Designing a small protein binder against ribonuclease VapC

This site on ribonuclease VapC poses a problem of mixed chemistry. Its largely helical surface combines acidic side chains, numerous arginines, nonpolar patches and glycines that leave the backbone exposed. A binder has to cover the nonpolar parts while supplying partners for the charges it shields from water.

Target sequence: MDASVVVDLLTATGGRTRLHDRLADETLIAPEILPIEVASALRGLNRGGLLSDERVERAASDLARLRLELSSPLPLVPRVLDLRHNLSAYDAAYVALAEVTRSALLTLDRRLARTAAAHCAVEVPEREAAGT

Starting binder, 94 residues: DNIRVIEIKASREELLEAIEEYREEPADLFEEIEDNGYSIDDLLAIGKDGSIIEIQIDDRDVILKIKDKDGNVIIAFMYDYDFEKLYIYEVDNN

Modelled complex:
């Protein structure tokens, strides 16, 4: 699971989303860089006037309550470097973790999904806000 | 500390002009949007008649917002420079 999914999960407005339902029964595996990527995105949405201070604070609290299995990226570095011609180091960490754990990479980032599909199973969940 | 905000009407001509003018800053916003499945025509269709495109640029990220005629944000595209990642934020107004 990558930061795009987590940011969408934490910032969904109004109601329940299909993403919440999709993740209800899943083990959520990610590299330890995930919380910092999420924090960076929340900061950007706040500075952009898209997310209030109160919602940023709630999102941070909700992030801390997610049952994430965070993995050290240190043993993944050789594989991250192997992937350097096709992926950023940040994206490669997610792909490398998915390979080692034999799990599907869950992402809303369609560029990452296309590139990652050569290396691991990929799932792109449907977004809720515009269609529902 | 230097936030730059640009507002344009959601027209093909003005959008293409903005793409050309801001191609070097932050090099890849429009490329990332297209890579995520949103063409120029898709962006124009999201904004209906009278819609506004706002582009907010600072040293850490760039945000493209599509606003309706009343100024409400419909969707935003944020490219985070630190992590080289596009985020799409859709506002649910239903």
């Amino acid at each position: 699971m990558d930061a795009s999914v987590v940011v969408d999960l934490l910032t969904a407005t109004g109601g329940r989303t299909r993403l919440h339902d999709r993740l209800a029964d899943e083990t959520l595996i990610a590299p330890e860089i995930l919380p910092i990527e999420v924090a960076s995105a929340l900061r950007g949405l706040n500075r952009g006037g898209l997310l209030s201070d109160e919602r940023v604070e709630r999102a941070a609290s909700d992030l801390a309550r997610l049952r994430l299995e965070l993995s050290s990226p240190l043993p993944l570095v050789p594989r991250v470097l192997d992937l350097r011609h096709n992926l950023s180091a940040y994206d490669a960490a997610y792909v490398a973790l998915a390979e080692v754990t034999r799990s599907a990479l869950l992402t809303l980032d369609r560029r990452l999904a296309r590139t990652a599909a050569a290396h691991c199973a990929v799932e792109v969940p449907e977004r809720e806000a515009a269609g529902t | 500390d230097n936030i730059r905000v640009i507002e344009i009407k959601a027209s093909r001509e003005e959008l293409l002009e903005a793409i050309e003018e801001y191609r070097e800053e932050p090099a890849d916003l429009f490329e990332e949007i297209e890579d995520n499945g949103y063409s120029i025509d898709d962006l124009l269709a999201i904004g209906k008649d009278g819609s506004i495109i706002e582009i907010q640029i600072d040293d850490r990220d760039v945000i493209l917002k599509i606003k309706d005629k009343d100024g409400n944000v419909i969707i935003a595209f944020m490219y985070d420079y630190d992590f080289e990642k596009l985020y799409i934020y859709e506002v649910d107004n239903n």

All structures and binding outcomes here are computed predictions, with no affinity measurement behind them. Each trial mutates the parent sequence, meaning the best design so far, and is compared with it. Mutated positions always belong to the binder, and VapC residues are marked as the target's.

Trial 1. Mutating arginine 60 to aspartate, methionine 78 to leucine and tyrosine 89 to phenylalanine leaves predicted affinity about the same. Loop residue 60 trades a like-charge approach to target Arg43 for a salt bridge. On strand 4, Leu78 keeps target Gly44 but loses Ala41 and Leu45. On strand 5, Phe89 still packs against target Thr11, Leu45 and Leu50 and adds Ala130, but has no hydroxyl for the old hydrogen bonds to Arg55 and the Leu50 backbone. Gains and losses may cancel, and the parent sequence stays.

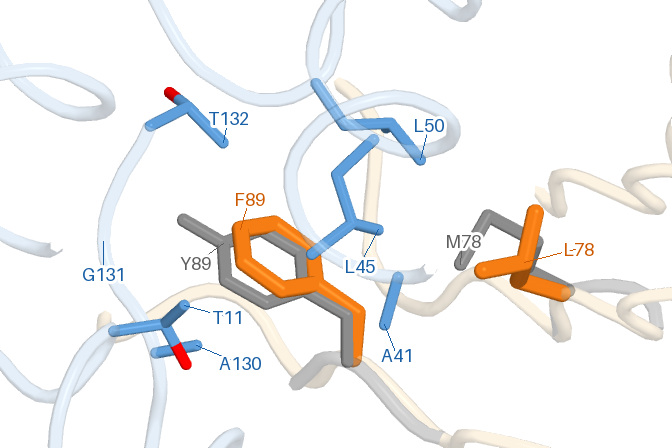
Tyrosine 89 to phenylalanine and methionine 78 to leucine near target Thr11, Ala41, Leu45 and Leu50, with old side chains gray, new ones orange and target residues blue. Here and below, any dashes link polar atoms that lie close in one sampled model; the description keeps to bonds found in a majority of the models.

Trial 2. Changing isoleucine 8 to phenylalanine, glutamate 32 to asparagine and glutamine 56 to arginine is expected to enhance affinity. On strand 2, Arg56 keeps the hydrogen bond to the backbone of target Arg47 and adds packing on Gly48, despite bringing positive charges together. Binder Ile63 now reaches target Leu50, and binder Arg60 no longer lies close to target Arg43. Asn32, in helix 1, gives up a salt bridge to target Arg111, while position 8 on strand 1 has no steady target contact. The added packing may outweigh the lost bridge, though no mutation is isolated. All three carry forward.

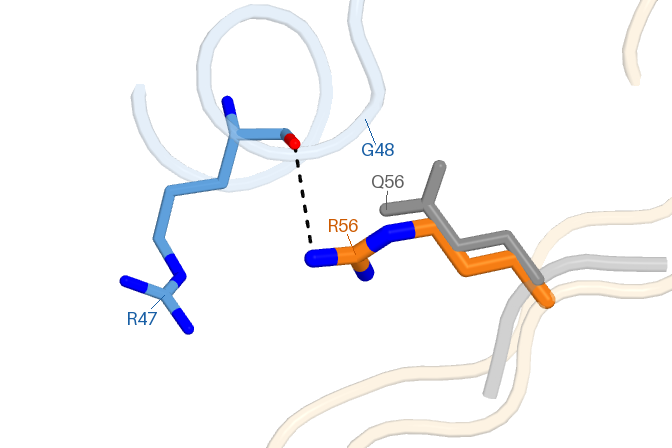
Glutamine 56 to arginine beside target Arg47 and Gly48.

Trial 3. With methionine 78 to phenylalanine, aspartate 80 to tyrosine and aspartate 82 to asparagine, predicted binding is far weaker. The model finds no reliable placement for the binder, so new contacts cannot be read. In the parent sequence, Met78 lies against target Ala41, Gly44 and Leu45, its strand neighbor Asp80 hydrogen-bonds to target Ser40, and loop residue Asp82 only grazes the surface. There may be too little room for aromatic rings against this helix. None is kept.

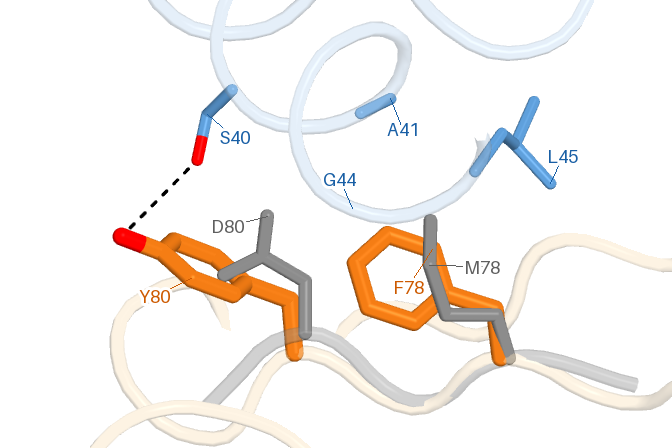
Methionine 78 to phenylalanine and aspartate 80 to tyrosine, with target Ser40, Ala41, Gly44 and Leu45.

Trial 4. The mutations are alanine 10 to valine, isoleucine 66 to valine and methionine 78 to leucine, and predicted affinity decreases. Loop position 10 and strand 3 position 66 have no lasting target contact, and Leu78 this time retains methionine's partners, target Ala41, Gly44 and Leu45. The contacts do not explain the decline. Leucine also appears in the neutral first trial, so it cannot simply be blamed. The parent sequence stands.

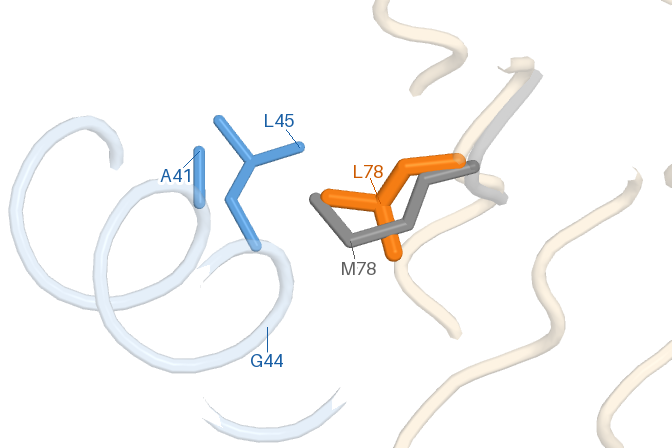
Methionine 78 to leucine against target Ala41, Gly44 and Leu45.

Trial 5. Asparagine 32 to glutamine, isoleucine 63 to tyrosine and tyrosine 87 to serine are together expected to reduce affinity. Gln32 packs on target Arg111, and Tyr63 on strand 3 exchanges target Leu50 for Gly44 and Gly48, hydrogen-bonding to the Gly44 backbone. On strand 5, however, Tyr87 covers target Ala3, Ser4, Val7 and Ala41, whereas serine only brushes Ala41. Binder Lys85 and Tyr89 also lose some packing. Uncovering this mostly nonpolar patch is a plausible cost, and the set is dropped.

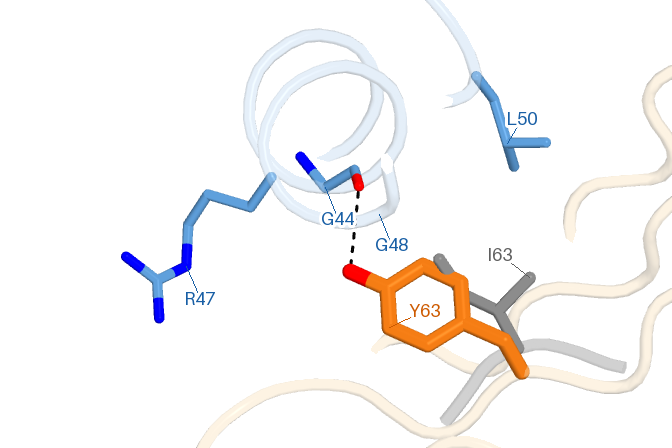
Isoleucine 63 to tyrosine near target Gly44, Arg47, Gly48 and Leu50.

Trial 6. After aspartate 58 to tryptophan, aspartate 82 to isoleucine and aspartate 92 to glutamine, predicted affinity decreases sharply. All are loop positions. Trp58 rests on target Gly48 but forfeits the salt bridge to Arg47, Gln92 loses a hydrogen bond to target Thr13, and Ile82 remains marginal. Removing these carboxylates may suit the arginine-rich surface poorly, with Asp58 the clearest loss. The parent sequence is retained.

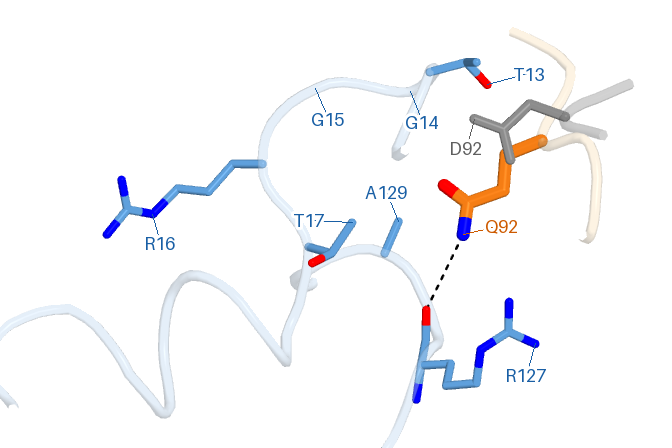
Aspartate 92 to glutamine near target Thr13, Arg127 and Ala129.

Trial 7. Mutating aspartate 35 to glutamate, arginine 56 to lysine and tyrosine 89 to lysine makes predicted binding weaker. In helix 1, Glu35 keeps the bridge to target Arg111 but loses both the bridge and the backbone hydrogen bond to Arg114. Lys56 preserves the backbone bond and packing of arginine. Lys89 hydrogen-bonds to target Thr11 but abandons Leu45, Leu50 and Arg55. New bridges from binder Asp28 and Asp61, to target Arg111 and Arg43 respectively, apparently do not compensate. The set is discarded.

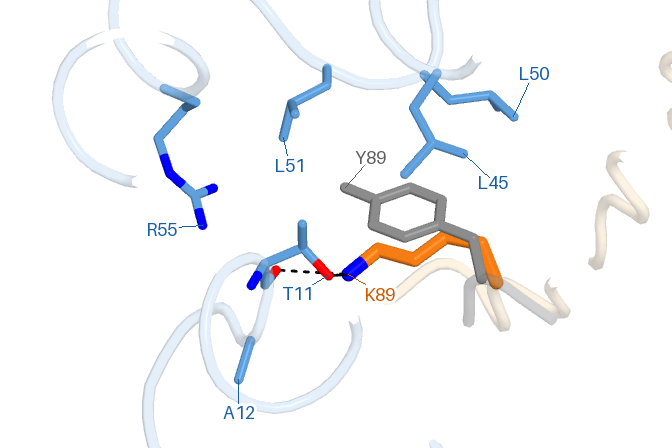
Tyrosine 89 to lysine among target Thr11, Leu45, Leu50 and Arg55.

Trial 8. With proline 26 to threonine, leucine 29 to phenylalanine and alanine 45 to glutamate, predicted affinity increases. Positions 26 and 29 lie in helix 1 and position 45 in helix 2, and none holds a target contact before or after. Elsewhere, binder Asn36 gains a hydrogen bond to target Asp109, while binder Asp92 loses its bond to target Thr13. The mutations may adjust how helix 1 sits, although the contacts do not establish this. This becomes the parent sequence.

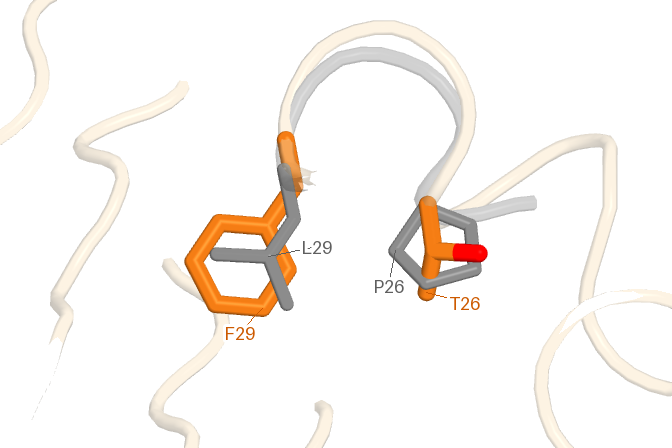
Proline 26 to threonine and leucine 29 to phenylalanine, with no target residue near enough to draw.

Trial 9. Arginine 60 to tyrosine, aspartate 80 to phenylalanine and glutamate 84 to threonine are expected to reduce affinity greatly. No dependable bound arrangement emerges. In the parent sequence, Arg60 sits near target Arg43 and Glu84, on strand 5, scarcely meets target Ser88. As in trial 3, a ring replaces the Asp80 that hydrogen-bonds to target Ser40, suggesting that this spot needs a small polar group. Nothing carries forward.

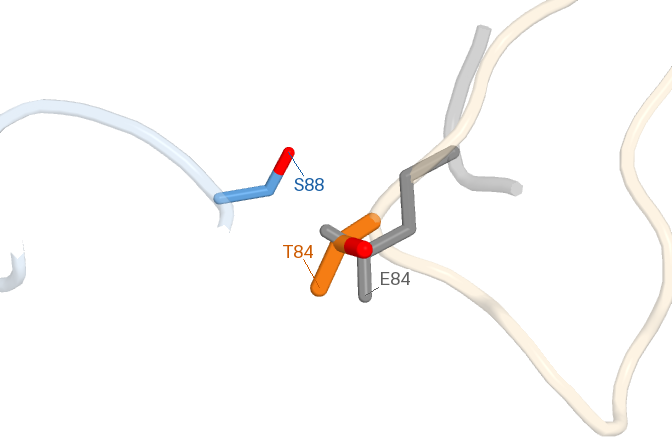
Glutamate 84 to threonine beside target Ser88.

Trial 10. Changing asparagine 36 to glutamate, phenylalanine 83 to histidine and glutamate 84 to aspartate makes predicted binding much weaker. Glu36, in helix 1, and Asp84 gain salt bridges to target Arg127 and Arg111 respectively, but Glu36 now places negative charge beside target Asp109, where asparagine makes a hydrogen bond. In the loop, His83 keeps target Glu37 and Tyr90 while losing Ile33, Ile36 and Ser40. Repulsion and lost nonpolar packing probably outweigh the new bridges. The parent sequence stays.

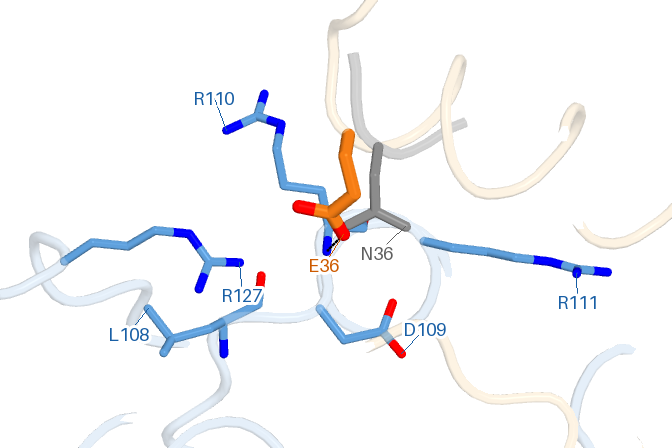
Asparagine 36 to glutamate near target Asp109, Arg110, Arg111 and Arg127.

Trial 11. Strand 5 receives lysine 85 to alanine, tyrosine 87 to aspartate and isoleucine 88 to glutamine, and predicted affinity decreases steeply. Lys85 forms salt bridges with target Asp2, Asp91 and Asp109, all beyond alanine's reach. Asp87 hardly meets the patch that tyrosine covers, while Gln88 still packs on target Arg127. Binder Asp35 also loses its bridge to target Arg111. Stripping the acidic cluster of its counter-charge and adding an acid nearby is likely costly. These mutations are set aside.

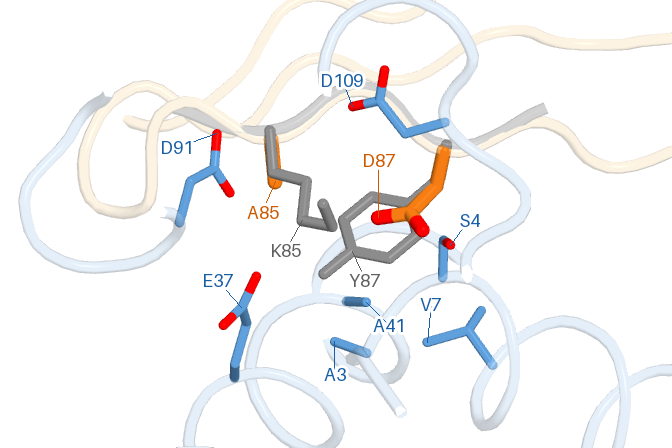
Lysine 85 to alanine and tyrosine 87 to aspartate, with target Ser4, Val7, Ala41, Asp91 and Asp109.

Trial 12. Isoleucine 3 to leucine, asparagine 32 to glutamine and aspartate 92 to serine leave predicted binding essentially unchanged. Loop position 3 loses a glancing contact with target Arg47. Gln32 keeps the packing on target Arg111 without asparagine's hydrogen bond, and Ser92 shifts from the edge of target Thr13 to Ala130. These peripheral positions seem to tolerate modest changes, and the parent sequence remains.

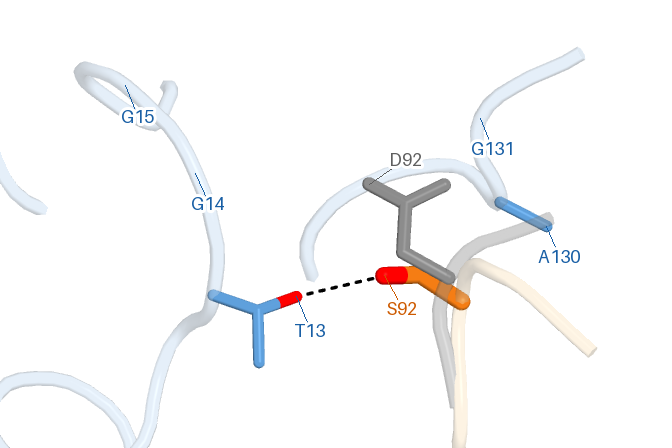
Aspartate 92 to serine near target Thr13 and Ala130.

Trial 13. Aspartate 35 to tyrosine, aspartate 58 to glutamine and lysine 85 to leucine are expected to reduce affinity severely. Tyr35 packs on target Arg111 and Arg114, Gln58 grazes target Arg47, and Leu85 rests on target Asp109. Each replaces a salt-bridging side chain with a neutral one. Proximity alone seems a poor substitute for charge pairing here, though the individual costs cannot be separated. None is retained.

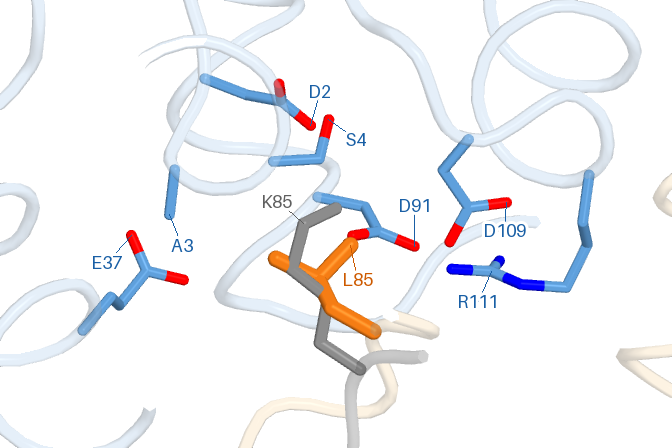
Lysine 85 to leucine by target Asp2, Asp91 and Asp109.

Trial 14. With methionine 78 to tryptophan, phenylalanine 83 to valine and aspartate 92 to tyrosine, predicted binding is far weaker. Despite its size, Trp78 loses target Leu45, and Tyr92 makes only fleeting contacts. Val83, like histidine earlier, misses target Ile33, Ile36 and Ser40, and binder Asp82 again loses its backbone hydrogen bond to target Tyr90. This suggests that the loop depends on the reach of phenylalanine's nonpolar ring. The parent sequence holds.

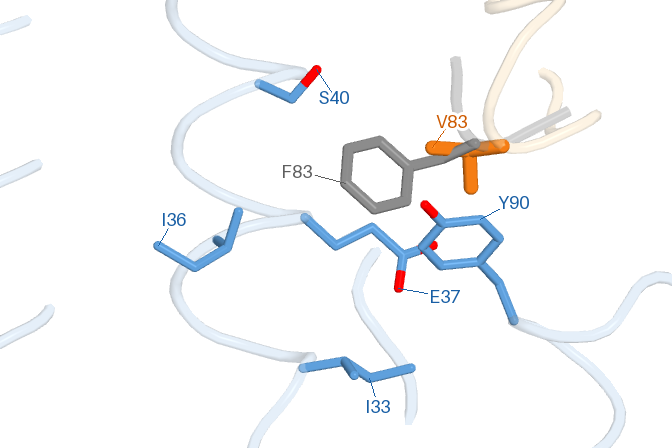
Phenylalanine 83 to valine, with target Ile33, Ile36, Glu37, Ser40 and Tyr90.

Trial 15. Mutating arginine 56 to aspartate, lysine 69 to glutamate and glutamate 90 to proline has no clear effect on predicted affinity. Asp56 turns repulsion with target Arg47 into a salt bridge but gives up packing on Gly48, and binder Asp61 gains a bridge to target Arg43. On strand 5, Pro90 packs on target Arg127 in place of a bridge, while loop position 69 stays off the interface. The exchanges may balance, so position 56 does not appear to require positive charge. The set is not adopted.

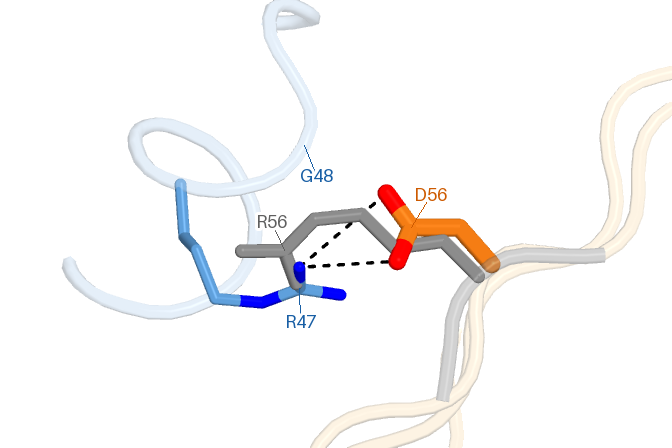
Arginine 56 to aspartate beside target Arg47 and Gly48.

Trial 16. Following asparagine 36 to tyrosine, isoleucine 88 to glutamine and tyrosine 89 to histidine, predicted affinity decreases. Tyr36 packs on target Asp109 and bonds to the Leu108 backbone, replacing asparagine's hydrogen bonds to Asp109 and the Arg110 backbone. Gln88 loosens its contact with target Arg127. His89 keeps target Leu45 and Leu50 but loses Thr11 and Arg55, perhaps because its ring is smaller. The parent sequence is kept.

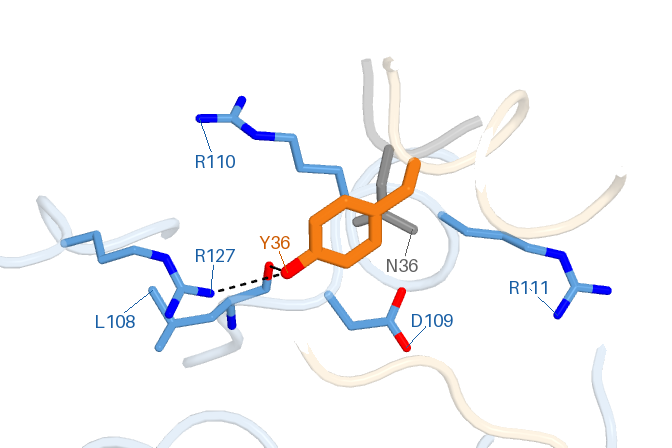
Asparagine 36 to tyrosine near target Leu108, Asp109 and Arg110.

Trial 17. Lysine 65 to threonine, valine 73 to tyrosine and aspartate 92 to serine make predicted binding weaker. On strand 3, the short Thr65 loses lysine's hydrogen bond to the backbone of target Gly48 and most of its packing on Leu50. Loop residue Tyr73 adds packing on that leucine, and Ser92 only brushes target Thr13. Since Ser92 is tolerated in trial 12, losing Lys65 is a plausible cause. These mutations are dropped.

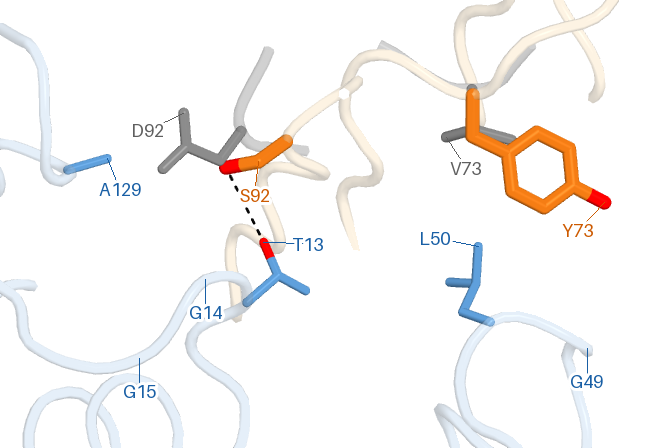
Aspartate 92 to serine and valine 73 to tyrosine, near target Thr13 and Leu50.

The best design overall is that of trial 8, which also carries the mutations of trial 2. Its predicted binding is far stronger than that of the starting binder, and its interface is modelled with confidence.

Final sequence: DNIRVIEFKASREELLEAIEEYREETADFFENIEDNGYSIDDLLEIGKDGSIIEIRIDDRDVILKIKDKDGNVIIAFMYDYDFEKLYIYEVDNN

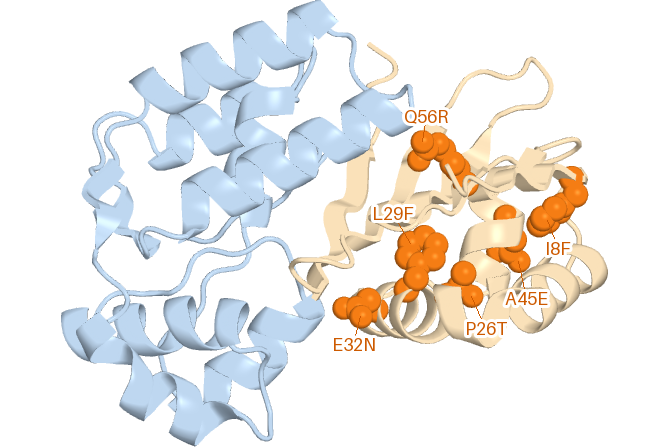
The final complex, with the target pale blue, the binder pale orange and side chains that differ from the start as orange spheres.

Because the mutations come in groups, preferences at single positions remain inferences. The predictions favor a binder that matches charges locally: Lys85 in the target's cluster of Asp2, Asp91 and Asp109, Asp35 at target Arg111 and Arg114, and Asp58 at target Arg47. They favor compact polar side chains at binder Asn36 and Asp80, and the long reach of Lys65 toward the backbone of target Gly48.

For packing, they favor flexible Met78 against the target helix, Phe83 on target Ile33, Ile36 and Tyr90, Tyr87 over target Val7 and Ala41, and tyrosine, or possibly phenylalanine, at position 89 against target Leu45 and Leu50. Binder positions 32, 56 and 92 allow some variation, and helix positions away from the interface are worth exploring. The changes to avoid are aromatic rings at 78 or 80, smaller or charged replacements at 83, 87 or 89, an acid facing target Asp109, and neutral residues at 35, 58 or 85.